On the target, a DUF2442 domain-containing protein from Alphaproteobacteria, the binder covers a strongly charged surface. Arginines and acidic residues sit close together on helices and the loops beside them, and a greasy patch of aromatic side chains lies between a helix and a strand. The binder is an antibody Fv, with a heavy and a light chain. Everything said here about structure or binding comes from computational prediction, not from measurement.

Target sequence: MHPDVITVDVLEGYALLLTFANGEKRIFSVEPYLDRGIFRELRDPAYFRSVRAISGFVSWPHEQDFSPDTLYLKSVPATLPKALP

Starting design, the first baseline: VH: EVQLQESGPGLVKPSETLSLTCTVSGDLGSYYEFNWIRQPPGRALEWMGYIRRSGITDYSLSLRSRITISRDTSKNQYSLRLSSVTAADTAMYYCALAINGRGILDYWGQGTTVTVSS VL: DIVLTQSPSSLSASVGDRVTITCRASESLSFFGRNYLHWFQQKPGKAPKLLIYLASKLQSGVPSRFSGSGSGTDFTLTISSLQPEDFATYYCQQDDEVPFTFGQGTKLEIK

Backbone model:
């Protein structure tokens, strides 16, 4: 299974910078999920910033959760090779 | 306890603008979706649109060209404007509220009837 | 737009009967383990009242004779033993995607 998330930092544009237990840093976009169900609340910027890494998951206070597998599989590496031409 | 009350003219002439206000009492919390929903006589409920606490709006496709939902947070008032009305816009109009990000419409006003007629 | 189709459009029943109403969605309402389908009761001249949320959860203050079931596209509201105050029109509603939509309604009448 994929490593747990240890830390989460909020980026611009509804993106999260994730640090995984194996030391990888990855960027996860929340944008694809923001129009459905309870995830619509995440469009409030103040609420979006309330995200925490909890038990390897990323979670918000009102039960919006992403599992470490989802976070790993749907994120891209944050390290420089692609972000810096 | 959250309470909602619709107000506005009960009669609007064709081609004019329907304008309603919903006055809200109680604590809405950190997030909400404030909705307008209508029901033509003897017919099903129709969602018209909402405004979020952030000011973001979204509208039903069929009404998008004619509808504006706005708020005055200093007065806890939310407004509906529907332009170029016809007899098809005759309905009971409700305001309804979903709070705390759940999307569940568990707070409704009592409704106000608007008739579009010469 | 997600279309919700209720069945039947109307029915007659007696006090004490078990009543079942169905709602079919044109697209799945399931997202991250939740089914975004809710049930409302509406009496003439009154605003709708929430009964069941997220397909199966009973709203506070609603009698336990009301229950909901289903997932994805097919949902059911059940009244286990009909009471006189239950004669009303029932609507399903989805808030999975904007525009939110309602079913056409099911009118429950006394036999």
């Amino acid at each position: 299974m994929h490593p747990d998330v240890i830390t989460v930092d909020v980026l611009e544009g509804y993106a999260l910078l994730l640090t995984f237990a194996n030391g990888e840093k990855r960027i996860f976009s929340v944008e694809p999920y923001l129009d459905r169900g309870i995830f619509r609340e995440l469009r409030d910027p103040a609420y979006f910033r309330s995200v925490r890494a909890i038990s390897g998951f990323v979670s918000w206070p009102h039960e919006q959760d992403f599992s470490p597998d989802t976070l790993y599989l749907k994120s891209v590496p944050a390290t420089l090779p692609k972000a810096l031409p | 306890e959250v309470q909602l009350q619709e107000s506005g003219p009960g009669l609007v002439k064709p081609s004019e603008t329907l304008s309603l206000t919903c006055t809200v009492s109680g604590d809405l919390g950190s997030y909400y979706e404030f909705n307008w929903i209508r029901q033509p006589p003897g017919r099903a409920l129709e969602w018209m649109g909402y405004i979020r606490r952030s000011g973001i709006t979204d509208y039903s496709l069929s009404l998008r060209s004619r509808i504006t939902i706005s708020r005055d947070t200093s007065k806890n008032q939310y407004s509906l404007r529907l332009s170029s009305v016809t007899a098809a816009d005759t309905a009971m109009y409700y305001c309804a509220l979903a709070i705390n990000g759940r999307g569940i419409l568990d707070y409704w006003g009592q409704g106000t009837t608007v008739t579009v007629s010469s | 737009d997600i279309v919700l189709t209720q069945s039947p459009s109307s029915l007659s029943a007696s006090v004490g009967d078990r009543v079942t109403i169905t709602c079919r969605a044109s697209e799945s309402l399931s997202f991250f383990g939740r089914n975004y389908l809710h049930w409302f009761q509406q009496k003439p001249g009154k605003a709708p009242k929430l009964l069941i949320y997220l397909a199966s959860k009973l709203q506070s203050g609603v009698p336990s004779r009301f229950s909901g079931s289903g997932s994805g596209t097919d949902f059911t509201l059940t009244i286990s033993s009909l009471q006189p105050e239950d004669f009303a029109t029932y609507y399903c509603q989805q808030d999975d995607e904007v525009p939110f939509t309602f079913g056409q309604g099911t009118k429950l009448e006394i036999k």

Residues are numbered sequentially along each chain. In the starting model, light CDR-L1 covers the greasy patch: Phe31 and Phe32 pack against target Tyr33 and Phe39, Arg34 pairs with target Glu63, and Tyr36 reaches target Gly37 and Ile38. Light CDR-L3 handles the target's arginines, with Asp96 and Glu97 forming salt bridges to Arg36 and Phe100 packing on Arg40. On the heavy chain, Tyr31 packs on target Glu41 and Asp44, Glu33 pairs with target Arg40, and Arg52 lies near target Arg40 and Arg43, which carry the same charge.

## Step 1: light Arg34Lys/Asp95Tyr

These mutations change one residue in CDR-L1 and one in CDR-L3. The prediction puts the pair level with the baseline, which stays as it is. Lys34 still packs on target Ile38 and keeps the salt bridge with Glu63, probably because it carries the same positive charge as arginine. Asp95 gives up its backbone hydrogen bond to target Arg40, and Tyr95 only grazes Arg40 and Gly37. Light Asp96 gains a side-chain hydrogen bond to the backbone of Gly37. The two effects cannot be separated.

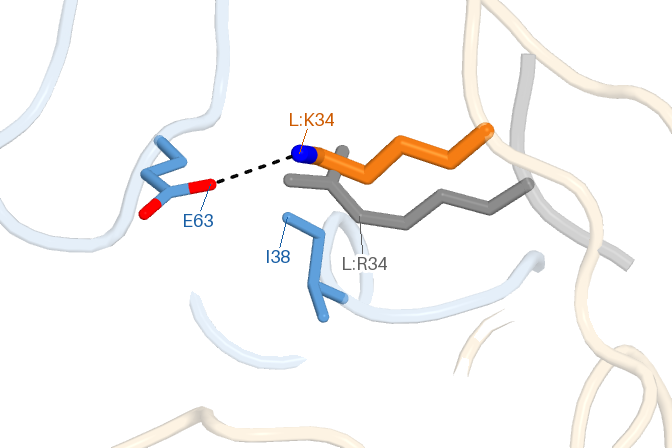
Light Arg34Lys near target Ile38 and Glu63, with the old side chain in gray, the new one in orange and the target's residues in blue. Here and below, any dashes link polar atoms that lie close in one sampled model; the text counts only contacts that most of the models share.

## Step 2: light Asp96Trp

This mutation sits in CDR-L3. It underperforms in silico by a wide margin, so the baseline is kept. Asp96 forms a salt bridge with target Arg36, pairs backbone to backbone with Gly37, and makes a backbone hydrogen bond to Arg40. The model finds no dependable placement for Trp96, so its contacts cannot be read. A likely reason is size: tryptophan is far bulkier than the aspartate it replaces.

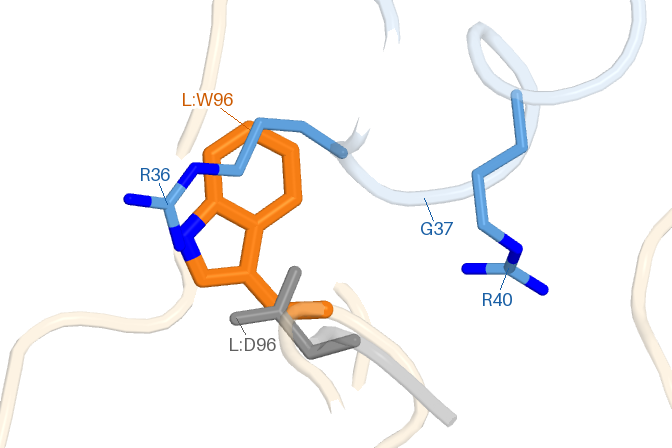
Light Asp96Trp beside target Arg36, Gly37 and Arg40.

## Step 3: light Tyr36Phe

The mutation is in CDR-L1 and removes a single hydroxyl group. The result is a much poorer predicted binder, and the baseline does not change. Tyr36 packs on target Gly37, and its side chain hydrogen-bonds to the backbone of Ile38. Phenylalanine cannot make that hydrogen bond, which probably accounts for much of the loss. The model leaves the position of Phe36 uncertain, so whether it still packs on Gly37 is unknown.

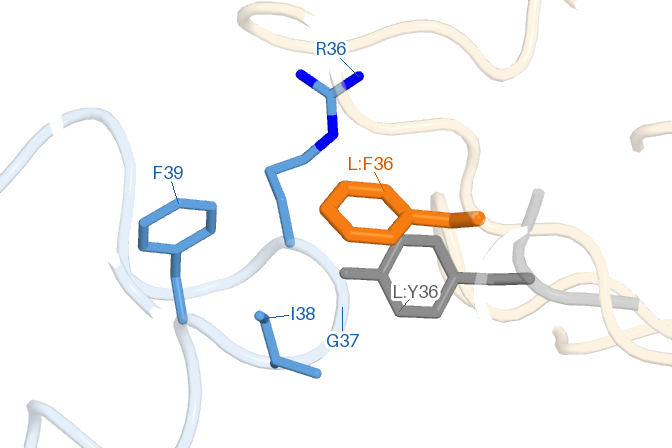
Light Tyr36Phe with target Arg36, Gly37, Ile38 and Phe39.

## Step 4: light Phe31Asp/Tyr36Trp

Both mutations fall in CDR-L1. Together they come out far behind in the prediction, and the baseline stands. Phe31 packs among target Tyr33, Arg36 and Phe39, while Tyr36 holds Gly37 and the backbone of Ile38. Neither replacement settles into a reliable position. Aspartate is small and charged, so it is probably a poor stand-in for phenylalanine beside Tyr33 and Phe39. How the loss divides between the two sites stays open.

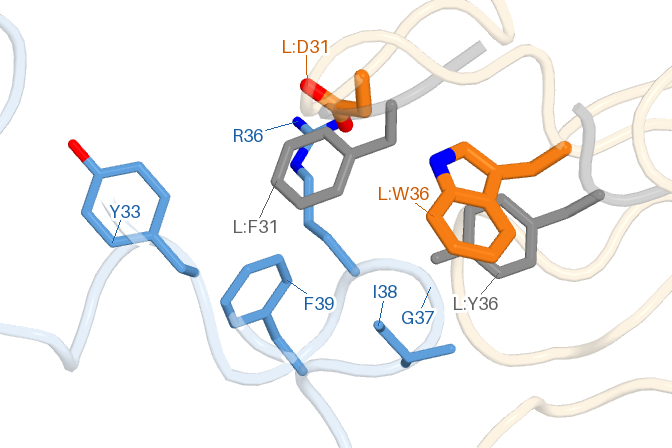
Light Phe31Asp and Tyr36Trp around target Tyr33, Arg36, Gly37, Ile38 and Phe39.

## Step 5: light Phe100Pro

Here the mutation is near the end of CDR-L3. The predicted loss is large, and the baseline is not replaced. Phe100 packs on target Arg40. Pro100 has no trustworthy position in the model. Proline is smaller and lacks an aromatic ring, so it probably offers Arg40 much less to pack against.

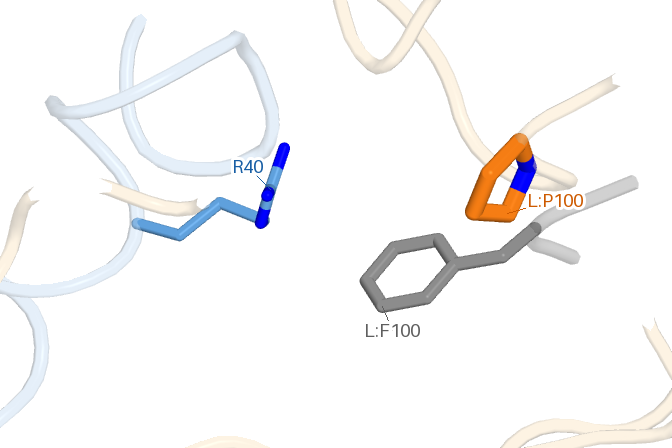
Light Phe100Pro next to target Arg40.

## Step 6: heavy Tyr31Asn, light Phe32Met

One mutation is in CDR-H1, the other in CDR-L1. The pair comes out ahead in the prediction, and both mutations enter the new baseline. Tyr31 packs on target Glu41 and Asp44; Asn31 hydrogen-bonds to both and still packs on Glu41. Met32 keeps the contacts of Phe32 with target Tyr33, Phe39 and Phe66. Elsewhere, heavy Glu33 and Tyr50 now pack on Arg40 and heavy Ser54 on Asp44, while the backbone of light Asp96 loses its hydrogen bond to Arg40. The polar amide of asparagine may suit the two acidic residues, but neither mutation is tested alone.

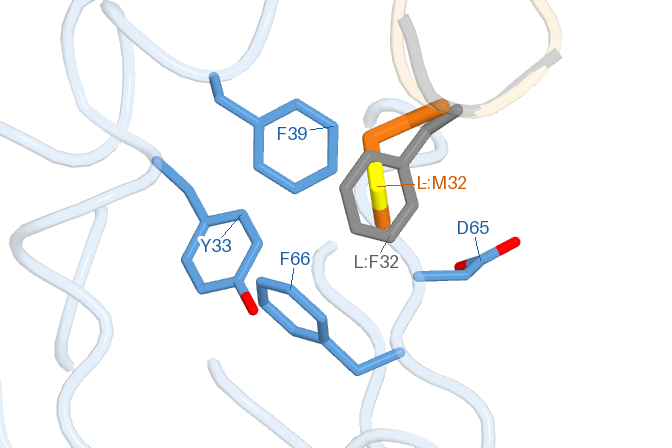
Light Phe32Met against target Tyr33, Phe39, Asp65 and Phe66.

## Step 7: light Asp96Leu

This mutation returns to position 96 in CDR-L3, now on the new baseline. It is a poorer predicted binder, and the baseline stays. Leu96 still packs on target Arg36 and keeps the backbone pairing with Gly37, but the salt bridge with Arg36 is gone. So are the backbone hydrogen bond from light Ser30 to Arg36 and the packing of light Phe31 and Met32 on Tyr33. In this baseline, the missing negative charge beside Arg36 is the likely cost.

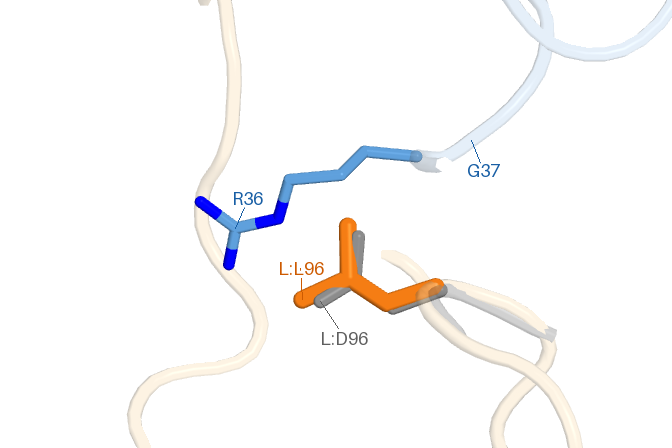
Light Asp96Leu beside target Arg36 and Gly37.

## Step 8: heavy Arg52Leu, light Phe31Tyr/Asp95Glu

These mutations touch CDR-H2, CDR-L1 and CDR-L3. The modelled interaction gets much weaker, and none of them is kept. In the baseline, Arg52 pairs with target Asp44 although Arg40 is close by; Leu52 merely brushes Arg43. Tyr31 retains all of Phe31's neighbors, and Glu95 keeps the backbone hydrogen bond and salt bridge to Arg40 while also packing on it. Packing of heavy Glu33 on Arg40 and light Asp96 on Arg36 disappears. Leucine's lack of any polar group at this charged spot may contribute, but the contacts do not explain so large a loss.

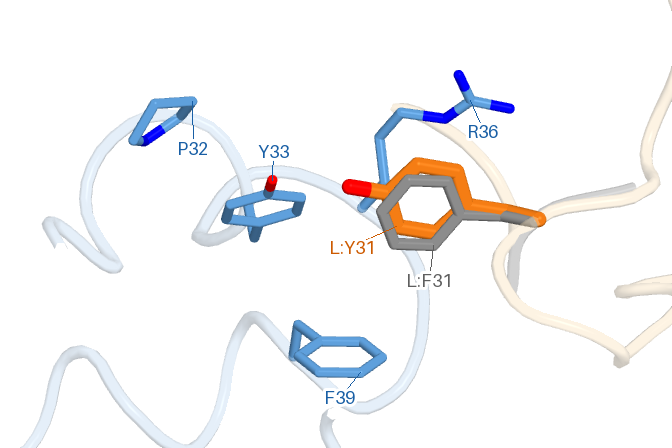
Light Phe31Tyr among target Pro32, Tyr33, Arg36 and Phe39.

## Step 9: heavy Ser30Ala/Asn100Ser, light Phe100His

The mutations lie in CDR-H1, CDR-H3 and CDR-L3. This trio underperforms in silico, leaving the baseline in place. Heavy Ser30 has only a glancing contact with target His62, and Ala30 has none that lasts. Heavy Ser100 keeps the backbone hydrogen bond to His62 and also packs on it. Light His100 is left with a marginal contact to Arg40, where Phe100 packs properly. Histidine's smaller, more polar ring may be the weak point, though the trio does not isolate it.

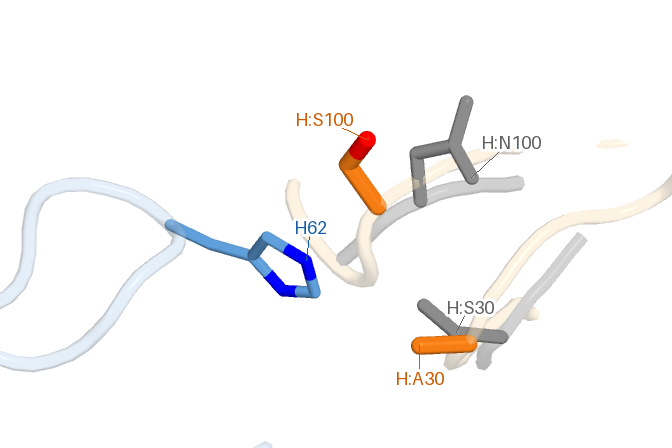
Heavy Ser30Ala and Asn100Ser near target His62.

## Step 10: heavy Tyr32Phe, light Asp96Leu

One mutation is in CDR-H1 and the other in CDR-L3. Together they give a predicted loss, and the baseline remains. Heavy residue 32 has no steady contact with the target before or after. Leu96 again packs on target Arg36 and pairs with the Gly37 backbone, without the salt bridge to Arg36. The backbone hydrogen bond from light Ser30 and the packing of light Glu97, both on Arg36, are lost too. As in step 7, the missing charge at position 96 is a plausible cause.

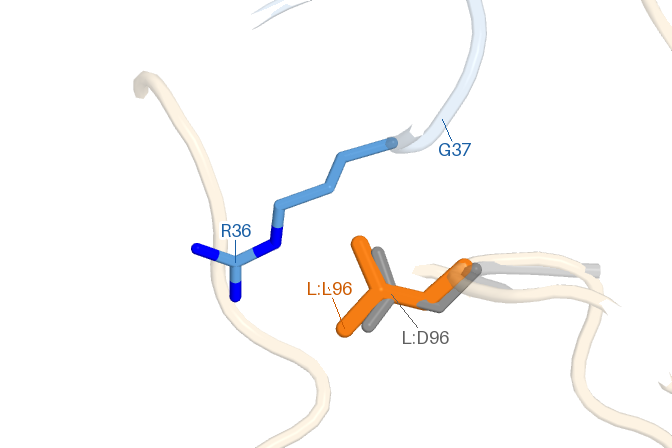
Light Asp96Leu, as modelled together with heavy Tyr32Phe, beside target Arg36 and Gly37.

## Step 11: light Phe100Trp

This CDR-L3 mutation exchanges one aromatic side chain for a larger one. It comes out behind in the prediction, so Phe100 stays in the baseline. Trp100 has only a faint contact with target Arg40. Around the same arginine, heavy Glu33 loses its salt bridge and packing, and heavy Tyr50 its packing, while the backbone of light Asp96 gains a hydrogen bond. Tryptophan's extra size may fit poorly here; being aromatic is evidently not enough in the model.

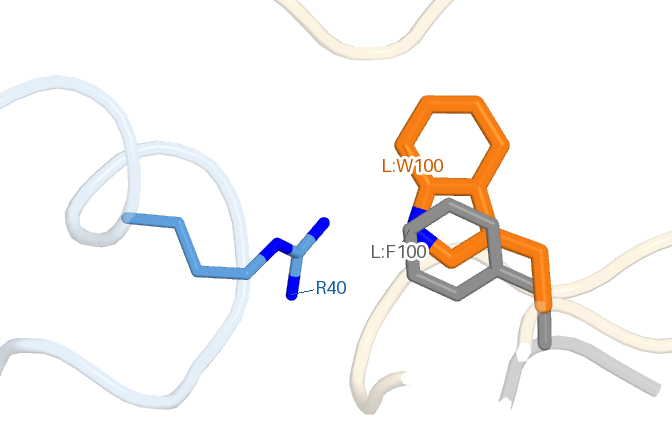
Light Phe100Trp next to target Arg40.

## Step 12: light Asp96Tyr

The mutation is again at position 96 of CDR-L3. The modelled interaction gets far weaker, and the baseline keeps Asp96. That aspartate packs on and pairs with target Arg36 and holds the Gly37 backbone. For Tyr96 the model gives no position firm enough to interpret. Bulk is the likely problem, as with Trp96, since the smaller Leu96 costs less on this same baseline.

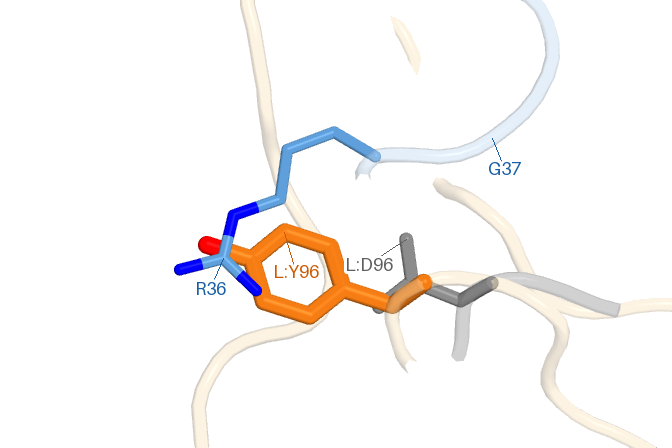
Light Asp96Tyr with target Arg36 and Gly37.

## Step 13: heavy Asn31His/Gly101Arg, light Phe100Tyr

These mutations are in CDR-H1, CDR-H3 and CDR-L3. The combination is a far poorer predicted binder, and the baseline is unchanged. The whole binder sits differently on the target in this model. His31 packs on target Tyr47 and His62 instead of meeting Glu41 and Asp44. Arg101 makes no lasting contact, while Tyr100 still packs on Arg40 and adds a hydrogen bond to it. Heavy Glu33 and Tyr50 lose their hold on Arg40. The contacts do not show which mutation causes the shift.

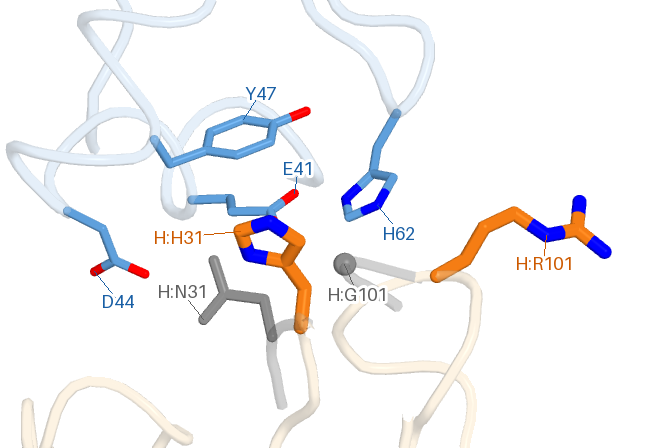
Heavy Asn31His and Gly101Arg near target Glu41, Asp44, Tyr47 and His62.

## Step 14: heavy Tyr32Phe/Arg52Gln/Gly103Arg

All three mutations are on the heavy chain, in CDR-H1, CDR-H2 and CDR-H3. In silico the trio performs on a par with the baseline, which is retained. Gln52 gives up the salt bridge with target Asp44 and lies only lightly against Arg40 and Arg43. Arg103 packs on Glu41, and Phe32 stays clear of the target. Heavy Tyr50 trades packing on Arg40 for a hydrogen bond to Arg43, heavy Glu33 loses its contacts with Arg40, and the backbone of light Asp96 gains a hydrogen bond there. Gains and losses may simply offset each other.

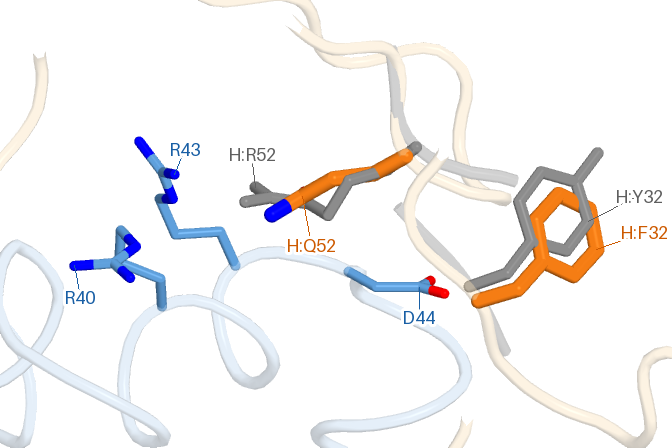
Heavy Tyr32Phe and Arg52Gln near target Arg40, Arg43 and Asp44.

## Step 15: heavy Gly29Ile/Arg52Gln, light Asp96Leu

The mutations are in CDR-H1, CDR-H2 and CDR-L3. This trio outperforms the baseline in silico, and all three mutations are carried forward. Ile29 has no steady contact. Gln52 loses the salt bridge to target Asp44 but hydrogen-bonds to Arg43. Leu96 loses the one to Arg36, yet keeps its packing there and the Gly37 pairing, and adds a backbone hydrogen bond to Arg40. Heavy Tyr50 now hydrogen-bonds to Arg40 and Arg43, and heavy Arg53 pairs with Asp44, while heavy Asn31 loses Glu41 and heavy Glu33 no longer packs on Arg40. Removing a positive charge beside the target's arginines may help. Since Leu96 alone loses in step 7, the gain depends on its partners.

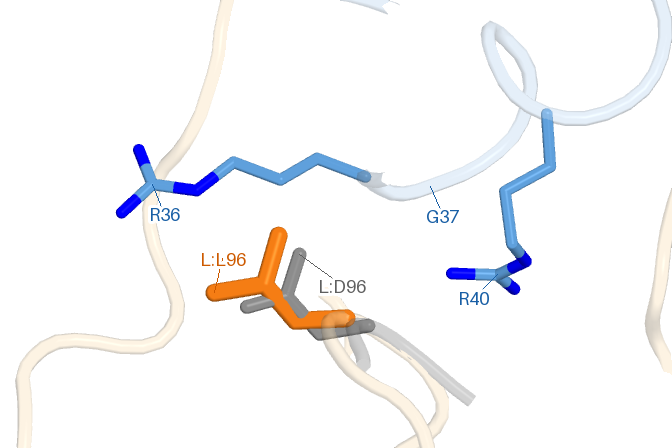
Light Asp96Leu, as modelled together with heavy Gly29Ile and Arg52Gln, beside target Arg36, Gly37 and Arg40.

## Step 16: heavy Leu105Lys

This mutation lies late in CDR-H3. The prediction barely distinguishes it from the baseline, which stays. Neither Leu105 nor Lys105 has a steady contact with the target, so a neutral result is unsurprising. The salt bridge between heavy Arg53 and target Asp44 is absent from this model, without a visible penalty.

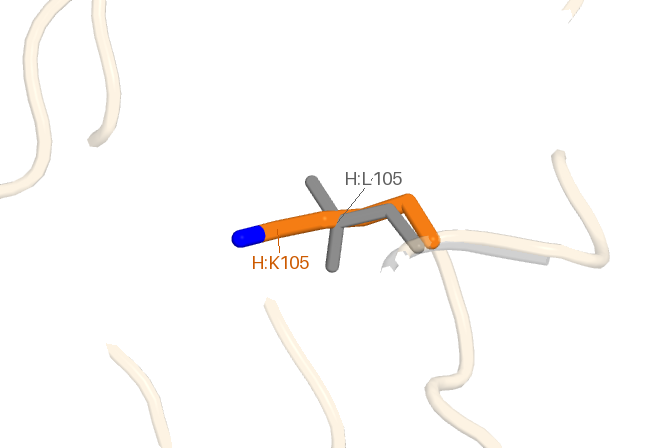
Heavy Leu105Lys, with no target residue close enough to be drawn.

## Step 17: light Glu97Arg

The mutation reverses a charge in CDR-L3. It brings a predicted gain and joins the baseline. Glu97 forms a salt bridge with target Arg36. Arg97 instead pairs with Asp35 and packs on Arg36, despite their like charges. The salt bridge from heavy Arg53 to Asp44 is lost. As the only mutation in this step, Glu97Arg accounts for the gain. Pairing with Asp35 may be worth more than pairing with Arg36, although the contacts alone do not prove it.

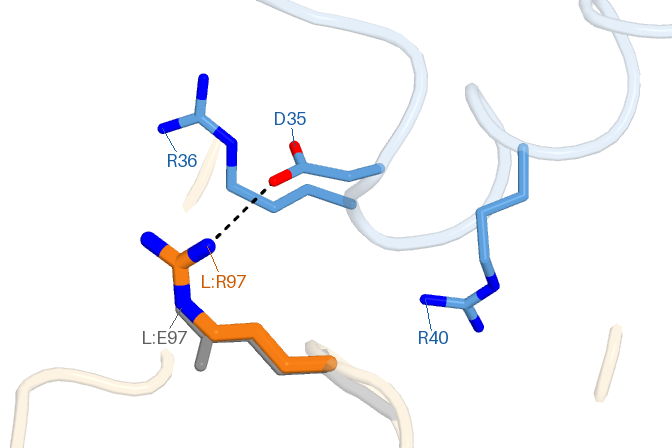
Light Glu97Arg near target Asp35, Arg36 and Arg40.

## The final design

The baseline after step 17 is the overall best, with a large predicted gain over the start. It carries heavy Gly29Ile/Tyr31Asn/Arg52Gln and light Phe32Met/Asp96Leu/Glu97Arg.

Final sequence: VH: EVQLQESGPGLVKPSETLSLTCTVSGDLISNYEFNWIRQPPGRALEWMGYIQRSGITDYSLSLRSRITISRDTSKNQYSLRLSSVTAADTAMYYCALAINGRGILDYWGQGTTVTVSS VL: DIVLTQSPSSLSASVGDRVTITCRASESLSFMGRNYLHWFQQKPGKAPKLLIYLASKLQSGVPSRFSGSGSGTDFTLTISSLQPEDFATYYCQQDLRVPFTFGQGTKLEIK

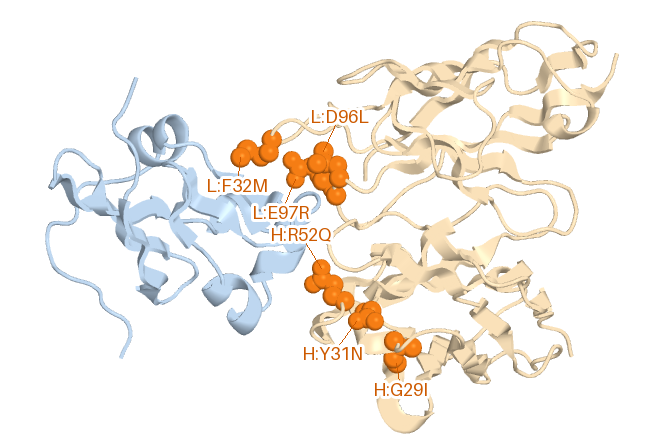
The whole final complex, with the target in pale blue, the binder in pale orange and the side chains that differ from the start as orange spheres.

## What this target wants from a binder

The predictions favor a light chain that fills the greasy patch and grips the loop beside it. Tyr36 is the clearest requirement: losing only its hydroxyl is very costly. Phe31 packs well on target Tyr33, Arg36 and Phe39, though its replacements are tested only within losing combinations. Position 32 accepts methionine, and position 34 suits a positive charge facing Glu63.

In CDR-L3, the predictions favor Phe100 against target Arg40. Proline and tryptophan lose there on their own, and histidine and tyrosine lose in combinations. Position 96 should avoid large aromatics. Aspartate or leucine can work there, but leucine gains only alongside heavy Gly29Ile/Arg52Gln. Position 97 favors arginine, which reaches Asp35. Position 95 is less clear: it touches Arg40 mainly through its backbone, and its replacements are never tested alone.

On the heavy chain, CDR-H2 meets target Arg40 and Arg43 best with polar or acidic side chains. In the final model Tyr50 and Gln52 hydrogen-bond there, and Asp58 forms a salt bridge with Arg43. Leucine at position 52 appears only in a losing trio, so the case against it is suggestive. Arg53 serves the acidic side, pairing with Glu41 in the final model. Heavy residues 32 and 105 lie off the interface, and changing them offers little by direct contact.